# Tuning an antibody Fv against an archaeal FAD-binding domain

The target is the FAD-binding FR-type domain of the probable dihydroorotate dehydrogenase B (NAD(+)) electron transfer subunit from Methanocaldococcus jannaschii.

Target sequence: EKPVICRIKEIIEESPTVKTFVVDKDFDFKPGQFAMLWLPGVDEKPFGFSSKNSFSVARVGEFTKKMHELKEGDIIGVRGPYGTYFEP

Starting Fv (H: marks heavy-chain residues and L: light, each numbered sequentially; unprefixed residues are the target's): VH: EVKLHQSGAELVNPGASVKISCKAPGYTSTNRIIEWVKQRPGHGLEWIGEININKGKTNYNEKFKDKATFTADTSSNTAYMQLSSLTSDDSAVYYCAKLKFFYWGQGTTVTVSS VL: DIELTQSPSSMYASLGERVTITCKASQDISENLNWFQQKPGKSPKTLIYHSNVLEDGVPSRFSGSGSGQDYSLIISSLEFEDMGIYYCLQNLKTPYTFGGGTKLELK

Predicted complex (target, then binder):
């Protein structure tokens, strides 16, 4: 499945080690689902949705360190939503 | 929704300098990049360079490195471009842009009198 | 520097006509190609980014295609509001460069 190409609209620094990346595409996710975030030429890792168009990323390894180097206007790929979800 | 507001039109003498501002209101973000673009009739659009408002890091198009100087005021979320040693070739509309050209300012017309 | 050659430089077209504007890069830019529309007295407006991704709020009659060095902007059925100047831009590497523009006028 091809990732959806998204532009980063905003990067919010939640803490010294956590950033939230807001993209220009909405995803119809359900609580408990995740997406694969793709950095072209680098790697792809799973992250939970923070909203229909945002992902919160803790800086803990090589992939997330590269995520934290992104700037507004940069491109990432998003595949999903995936995974089991909760029904109320 | 995000609006870039540029300073007003300038009429200036040859050899003078002018400083154009570009204010980007909104939430605090990191790695906020402002692009600067020149547009002259018959010459299309030319990228002058960019500045990271948060870090002050600049990247200039070599063609404009001796013409343009970028600065920023992080607290007011404002970028500035100073154009020096003005000639008639500098008469143009200058734009700032954000998100790799997704949002554009309204433009600032600079006219260098002859 | 990556040079973009945009064609045609100007054209006349009728309402309802399919319009194609091309942009050729001097080297492979790996789909880092964007399209803008500029109306008289207005700032440029982004239509398409990453070769073929339509910006929100842009009518679906606009589309983009291409890869490598060769890219196209297509208007499937021209409307009056589509008159203006169209530019391509590569944002693969600095200095970012624009095509020379295509002025689209009503026939």
């Amino acid at each position: 499945e091809k990732p959806v190409i998204c532009r980063i609209k905003e990067i919010i620094e939640e803490s010294p080690t956590v950033k939230t990346f807001v993209v220009d595409k909405d995803f119809d996710f359900k609580p408990g689902q995740f997406a694969m975030l793709w950095l072209p030429g680098v790697d792809e890792k799973p992250f939970g949705f923070s909203s229909k168009n945002s992902f919160s990323v803790a800086r803990v390894g090589e992939f997330t360190k590269k995520m934290h180097e992104l700037k507004e206007g940069d491109i990432i790929g998003v595949r999903g939503p995936y995974g089991t979800y909760f029904e109320p | 929704e995000v609006k870039l507001h540029q300073s007003g039109a300038e009429l200036v003498n040859p050899g003078a300098s002018v400083k154009i501002s570009c204010k980007a209101p909104g939430y605090t973000s990191t790695n906020r990049i402002i692009e600067w673009v020149k547009q002259r009739p018959g010459h299309g659009l030319e990228w002058i360079g960019e500045i990271n408002i948060n870090k002050g890091k600049t990247n200039y198009n070599e063609k404009f490195k001796d013409k343009a100087t970028f600065t920023a005021d992080t607290s007011s979320n404002t970028a500035y471009m100073q154009l020096s040693s003005l000639t008639s070739d500098d008469s143009a509309v200058y734009y700032c842009a954000k998100l790799k050209f997704f949002y554009w300012g309204q433009g600032t017309t600079v006219t260098v009198s002859s | 520097d990556i040079e973009l050659t945009q064609s045609p430089s100007s054209m006349y077209a009728s309402l309802g006509e399919r319009v194609t504007i091309t942009c050729k890069a001097s080297q492979d830019i790996s789909e880092n190609l964007n399209w803008f529309q500029q109306k008289p007295g207005k700032s440029p407006k982004t239509l398409i980014y990453h070769s073929n991704v339509l910006e929100d709020g842009v009518p679906s009659r606009f589309s983009g295609s291409g890869s490598g060095q060769d890219y196209s902007l297509i208007i499937s059925s021209l409307e009056f509001e589509d008159m203006g100047i169209y530019y391509c831009l590569q944002n693969l590497k600095t200095p970012y460069t624009f095509g020379g523009g295509t002025k689209l006028e009503l026939k």

Every structure and binding outcome here is computed, not measured.

## Design 1

Does changing L:Tyr49 to Lys improve affinity?

Prediction: No, affinity is poorer. This framework tyrosine rests against Arg7 and Ile75 and hydrogen-bonds to Asp24 and Lys25. The lysine version cannot be placed reliably, perhaps because it loses the ring. The starting design remains the parent.

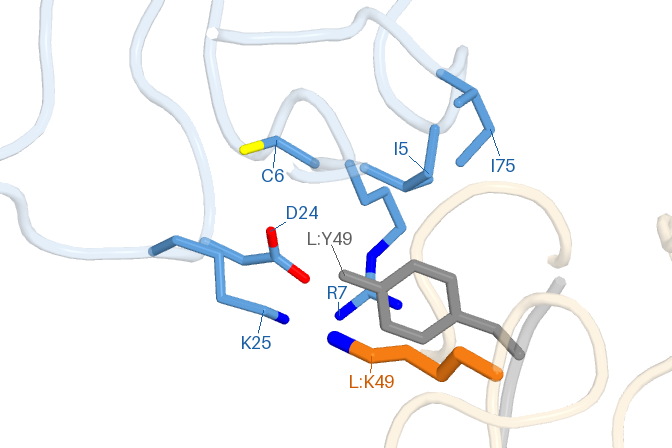
L:Tyr49 to Lys, overlaid on the parent's pose near Arg7, Asp24, Lys25 and Ile75, with the old side chain gray, the new orange and the target blue. In every panel, a dashed line is a polar contact in that particular model; the text counts only contacts that most of the models share.

## Design 2

Is binding lower or higher after changing H:Arg32 to Lys?

Prediction: Lower. This CDR-H1 arginine only grazes Glu72, and lysine keeps its charge. The new pose is uncertain, so contacts offer no explanation.

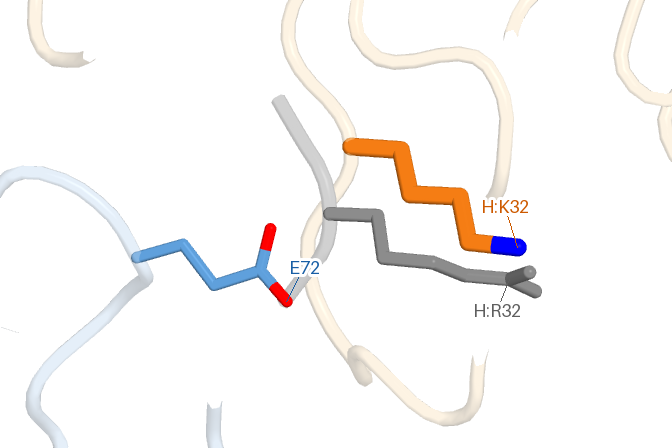
H:Arg32 to Lys, beside Glu72.

## Design 3

Does changing H:Ile33 to Thr loosen the binder's hold?

Prediction: Yes, the hold is reduced. The CDR-H1 isoleucine just brushes Lys71, and no dependable pose emerges with threonine. A smaller, polar side chain may support the loop less well.

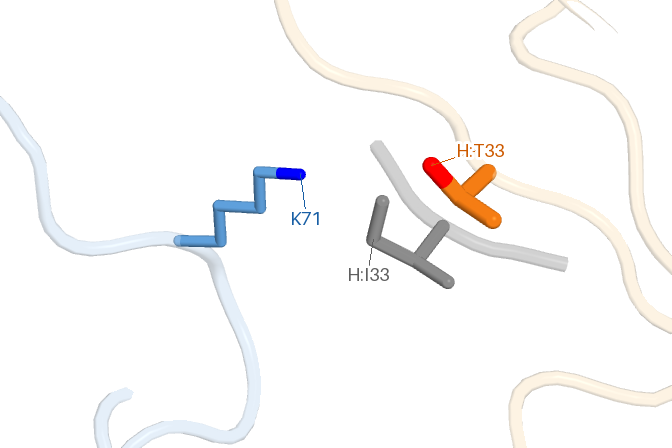
H:Ile33 to Thr, beside Lys71.

## Design 4

Does changing H:Phe102 to Gly make the binder stick better?

Prediction: Yes, much better. The CDR-H3 ring lies against Arg7, which glycine scarcely reaches. H:Leu99 now meets Arg7, so removing bulk may let the loop settle closer. This becomes the parent.

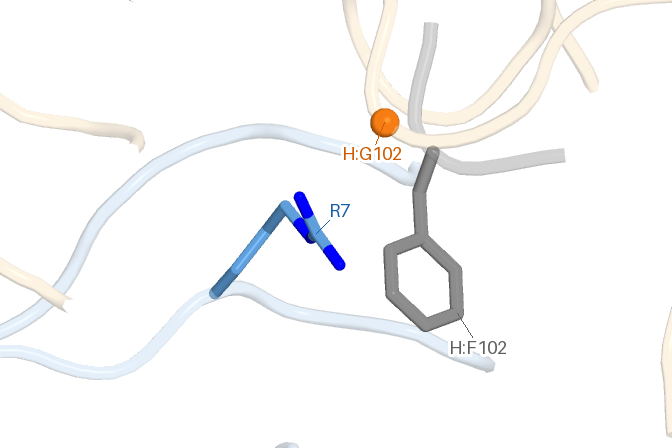
H:Phe102 to Gly, beside Arg7.

## Design 5

After changing H:Tyr103 to Pro, does the Fv bind more or less avidly?

Prediction: Far less avidly, it seems. The tyrosine has little contact with Arg7, and the proline version has no trustworthy pose. Proline's constrained backbone may distort the base of CDR-H3.

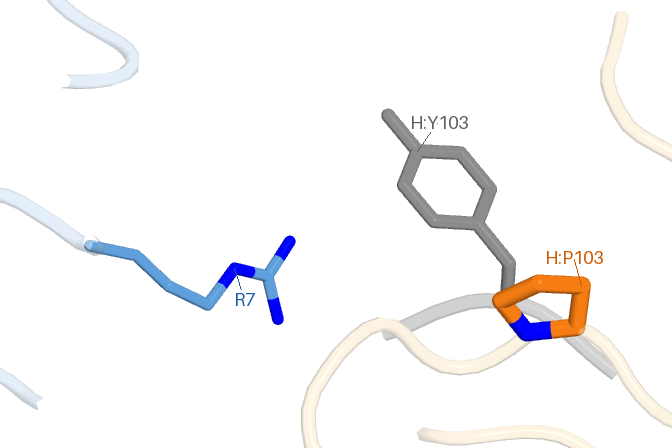
H:Tyr103 to Pro, beside Arg7.

## Design 6

What happens to binding on changing H:Thr28 to Arg and H:Asn31 to Glu?

Prediction: It likely goes up. Both old CDR-H1 residues only skim the target. The arginine lies against Ile12 and forms a salt bridge with Glu10. The glutamate meets Ile11 and pairs with Lys19, despite nearby Glu13. Complementary charges plausibly help, though neither change can be credited alone. Both enter the parent.

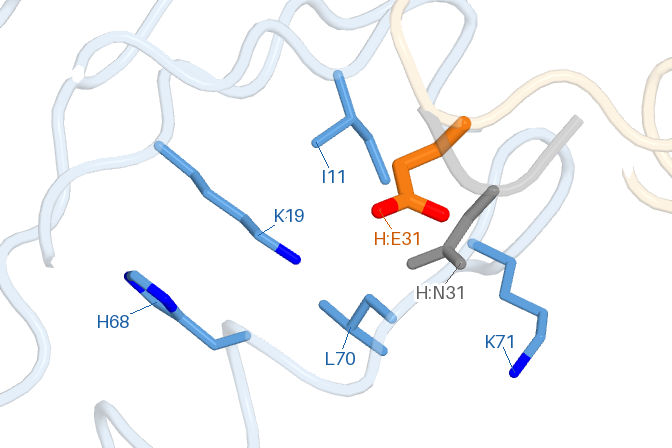
H:Asn31 to Glu, near Ile11, Lys19 and Lys71.

## Design 7

Does changing H:Glu31 to Asn and H:Leu99 to Trp give better affinity than the parent's?

Prediction: No, about equal. Asparagine trades the Lys19 salt bridge for backbone hydrogen bonds at Leu70 and Glu72. In CDR-H3, tryptophan gives up leucine's contacts with Glu72 and Gly73, but sits against Arg7 and Lys9 and hydrogen-bonds to the Lys9 backbone. Gains and losses may cancel, and neither change is kept.

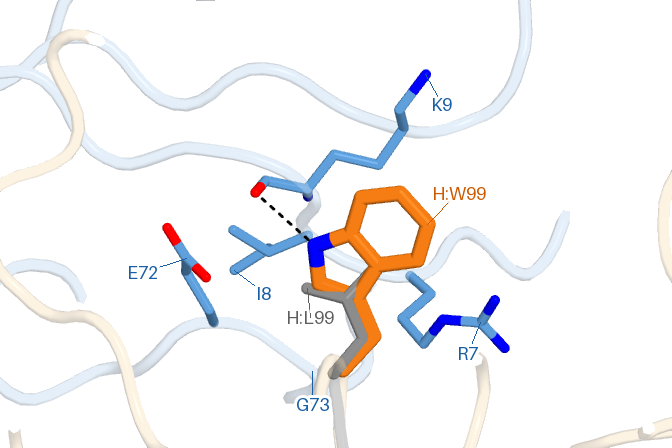
H:Leu99 to Trp, near Arg7, Lys9, Glu72 and Gly73.

## Design 8

Is binding lower or higher after changing L:Tyr49 to Gln?

Prediction: Much lower, with no reliable pose. Glutamine can hydrogen-bond but, like lysine, offers Arg7 and Ile75 no aromatic face. The site appears to favor tyrosine's combination of ring and hydroxyl.

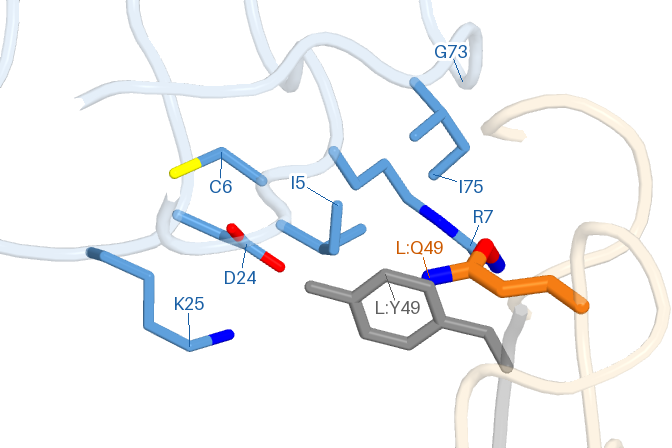
L:Tyr49 to Gln, near Arg7, Asp24, Lys25 and Ile75.

## Design 9

Does changing H:Ile33 to Trp weaken the hold?

Prediction: No, it is essentially unaffected. Both residues lean on Lys71, which now also contacts H:Lys100 and pairs with H:Glu50. Given the threonine result, hydrophobic bulk may be what matters here. The parent keeps isoleucine.

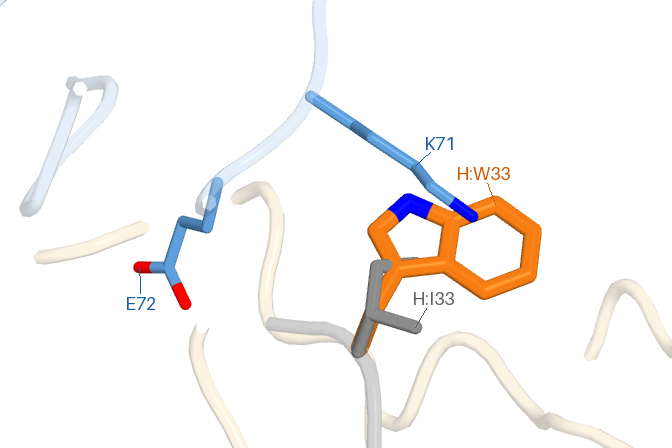
H:Ile33 to Trp, near Lys71 and Glu72.

## Design 10

Does changing H:Glu31 to Lys make the binder stick better?

Prediction: No, binding is worse. Contact with Ile11 survives, but the Lys19 salt bridge gives way to two neighboring positive charges, which probably repel. H:Arg32 also loses contact with Glu72.

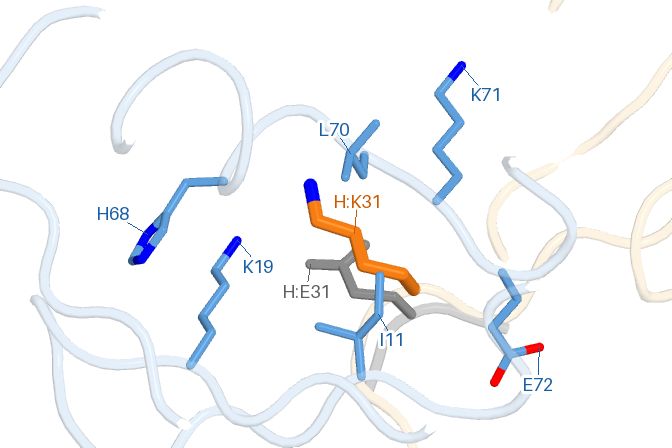
H:Glu31 to Lys, near Ile11 and Lys19.

## Design 11

After changing H:Thr30 to Asp, is binding more or less avid?

Prediction: Apparently neither. This CDR-H1 position keeps its backbone-to-backbone hydrogen bond with Ile11 and its contacts with Glu13. A second bond to Ile11 and some nearby packing disappear, suggesting that the backbone pairing matters more. Threonine stays.

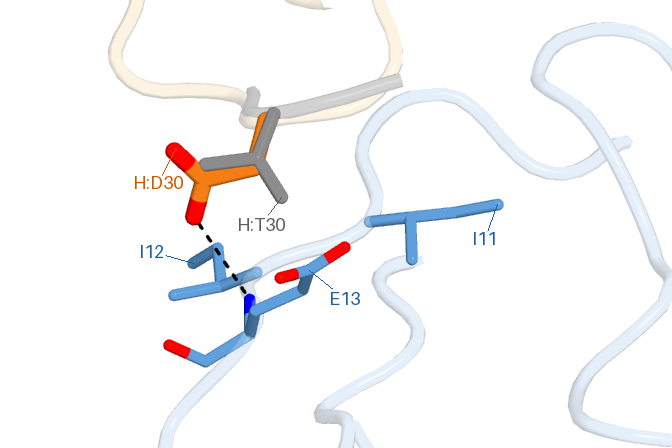
H:Thr30 to Asp, alongside Ile11, Ile12 and Glu13.

## Design 12

What happens to binding on changing H:Phe101 to Leu?

Prediction: It likely goes up. Neither residue makes lasting contact with the target, so the effect is presumably indirect, through the shape of CDR-H3. H:Lys100 now nestles against Asp74 and H:Glu50 pairs with Lys71, while H:Arg32 eases off Glu72. This is the new parent.

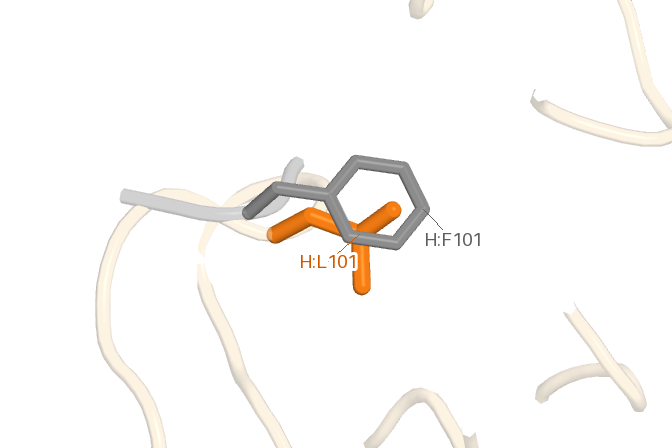
H:Phe101 to Leu, with no target residue close enough to show.

## Design 13

Does changing H:Leu99 to Asp improve affinity?

Prediction: No, affinity is poorer. Leucine spans Arg7, Lys9, Glu72 and Gly73. Aspartate packs only against Gly73 and brings negative charge close to Glu72. Despite its basic residues, this patch seems to prefer a hydrophobic partner.

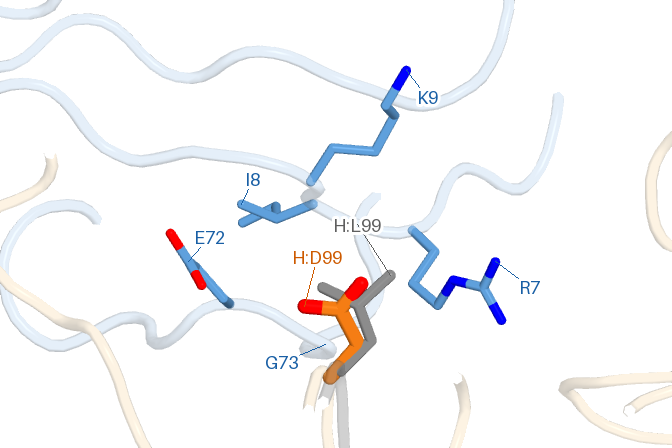
H:Leu99 to Asp, near Arg7, Lys9, Glu72 and Gly73.

## Design 14

Is binding lower or higher after changing H:Arg32 to Val?

Prediction: Much lower. Valine loses arginine's faint contact with Glu72, and larger shifts follow. H:Glu31 leaves Ile11 and Lys19, and H:Thr30 loses a hydrogen bond, while H:Lys98 reaches Glu72 and H:Leu101 reaches Arg7. Arginine may help position CDR-H1.

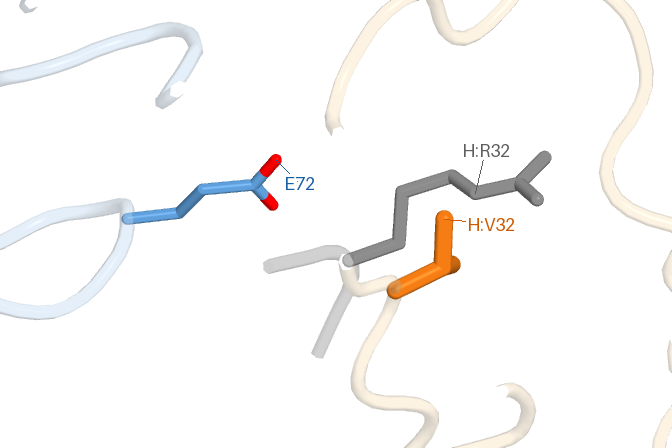
H:Arg32 to Val, beside Glu72.

## Design 15

Does changing H:Ser29 to Thr loosen the hold?

Prediction: Yes, the hold is reduced. Both hydrogen-bond to Glu72 and the Ile11 backbone, but threonine presses on Glu72 instead of Glu10. The H:Glu50 salt bridge with Lys71 is lost, as is H:Lys100's packing against Asp74. One extra methyl may crowd this CDR-H1 site.

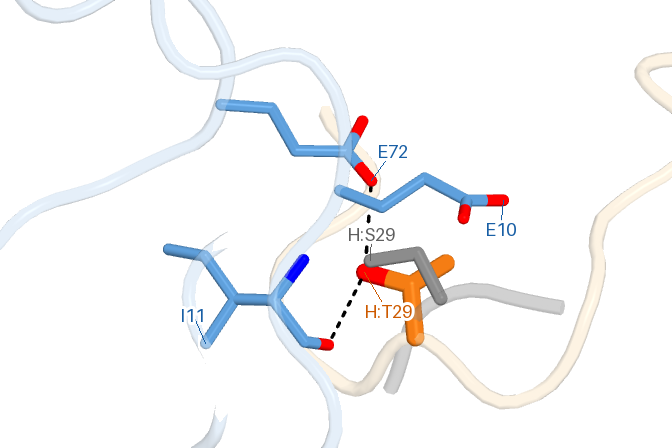
H:Ser29 to Thr, among Glu10, Ile11 and Glu72.

## Design 16

Does changing H:Arg32 to Lys make the current parent stick better?

Prediction: No, binding stays roughly where it was. Both residues merely graze Glu72. The same change was unfavorable in design 2, so tolerance seems to depend on the surrounding sequence. Arginine stays.

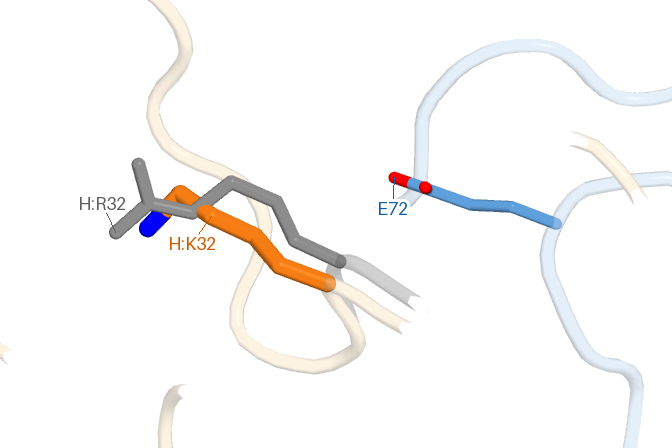
H:Arg32 to Lys, beside Glu72.

## Design 17

After changing H:Ser29 to Tyr, is binding more or less avid?

Prediction: Less avid, it seems. Serine's hydrogen bonds vanish, and tyrosine only skims Ile11 and Glu13. H:Thr30 also loses its bonds to the target's backbone. As with threonine, the site appears short of room.

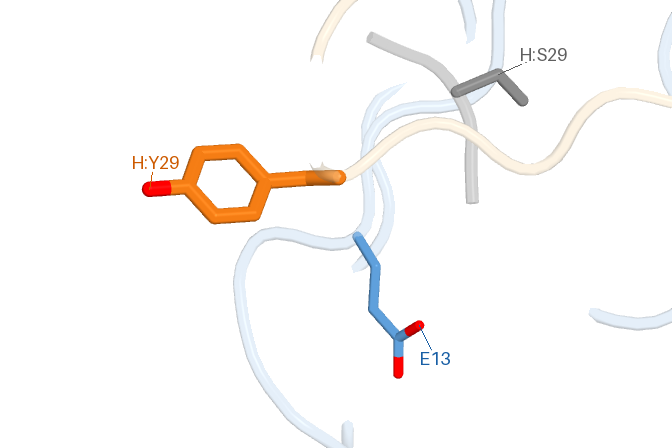
H:Ser29 to Tyr near Glu13, with the parent overlaid on the new pose.

## Design 18

What happens to binding on changing L:Tyr96 to His?

Prediction: It likely drops sharply. This CDR-L3 tyrosine lightly brushes Lys71, while histidine makes no lasting contact. Heavy-chain contacts rearrange: H:Glu50 loses Lys71 and H:Leu99 loses Lys9, as new ones form at Arg7, Glu10 and Glu72. Tyrosine may help brace the neighboring heavy-chain loops.

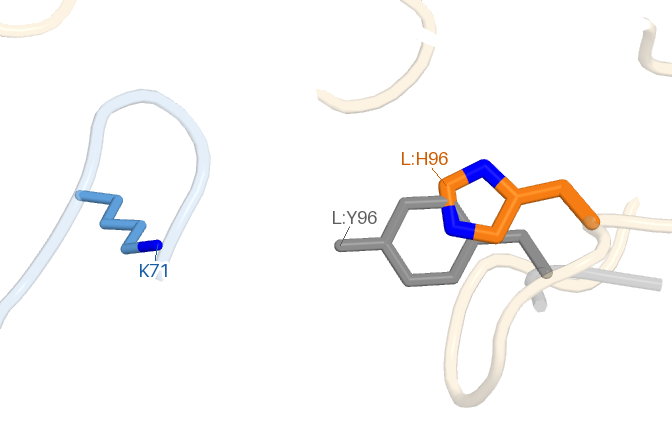
L:Tyr96 to His, beside Lys71.

## What this target wants

The best design is design 12, carrying H:Thr28 to Arg, H:Asn31 to Glu, H:Phe101 to Leu and H:Phe102 to Gly. It is predicted to bind far better than the start, with moderate confidence in the modelled interface.

Final sequence: VH: EVKLHQSGAELVNPGASVKISCKAPGYRSTERIIEWVKQRPGHGLEWIGEININKGKTNYNEKFKDKATFTADTSSNTAYMQLSSLTSDDSAVYYCAKLKLGYWGQGTTVTVSS VL: DIELTQSPSSMYASLGERVTITCKASQDISENLNWFQQKPGKSPKTLIYHSNVLEDGVPSRFSGSGSGQDYSLIISSLEFEDMGIYYCLQNLKTPYTFGGGTKLELK

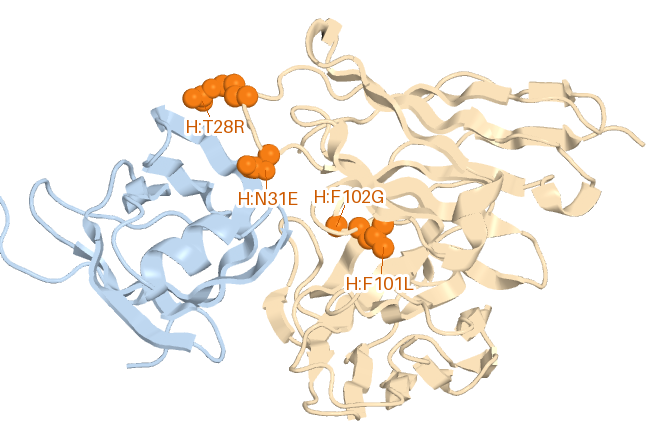
The final complex, with the target pale blue, the binder pale orange and changed side chains as orange spheres.

The predictions favor a CDR-H1 that follows the strand from Glu10 to Glu13, with a small serine at H:29 and backbone pairing at H:30. They favor H:Arg28 and H:Glu31 together, with the glutamate facing Lys19, although the arginine's final contacts are a backbone hydrogen bond to Glu10 and packing against Ile12.

Across Arg7, Lys9 and Gly73, they favor a hydrophobic H:99, with less bulk at H:101 and H:102. H:Lys100 and H:Glu50 supply charge partners for Asp74 and Lys71. On the light chain, L:Tyr49 covers Arg7 and Ile75, L:Glu55 pairs with Arg7, and L:His50 and L:Val53 meet Ile5.

The predictions argue against losing the ring at L:49, enlarging H:29, or placing positive charge at H:31 or negative charge at H:99. They also favor keeping H:Arg32, hydrophobic bulk at H:33, H:Tyr103 and L:Tyr96, where changes can be costly despite little direct contact with the target.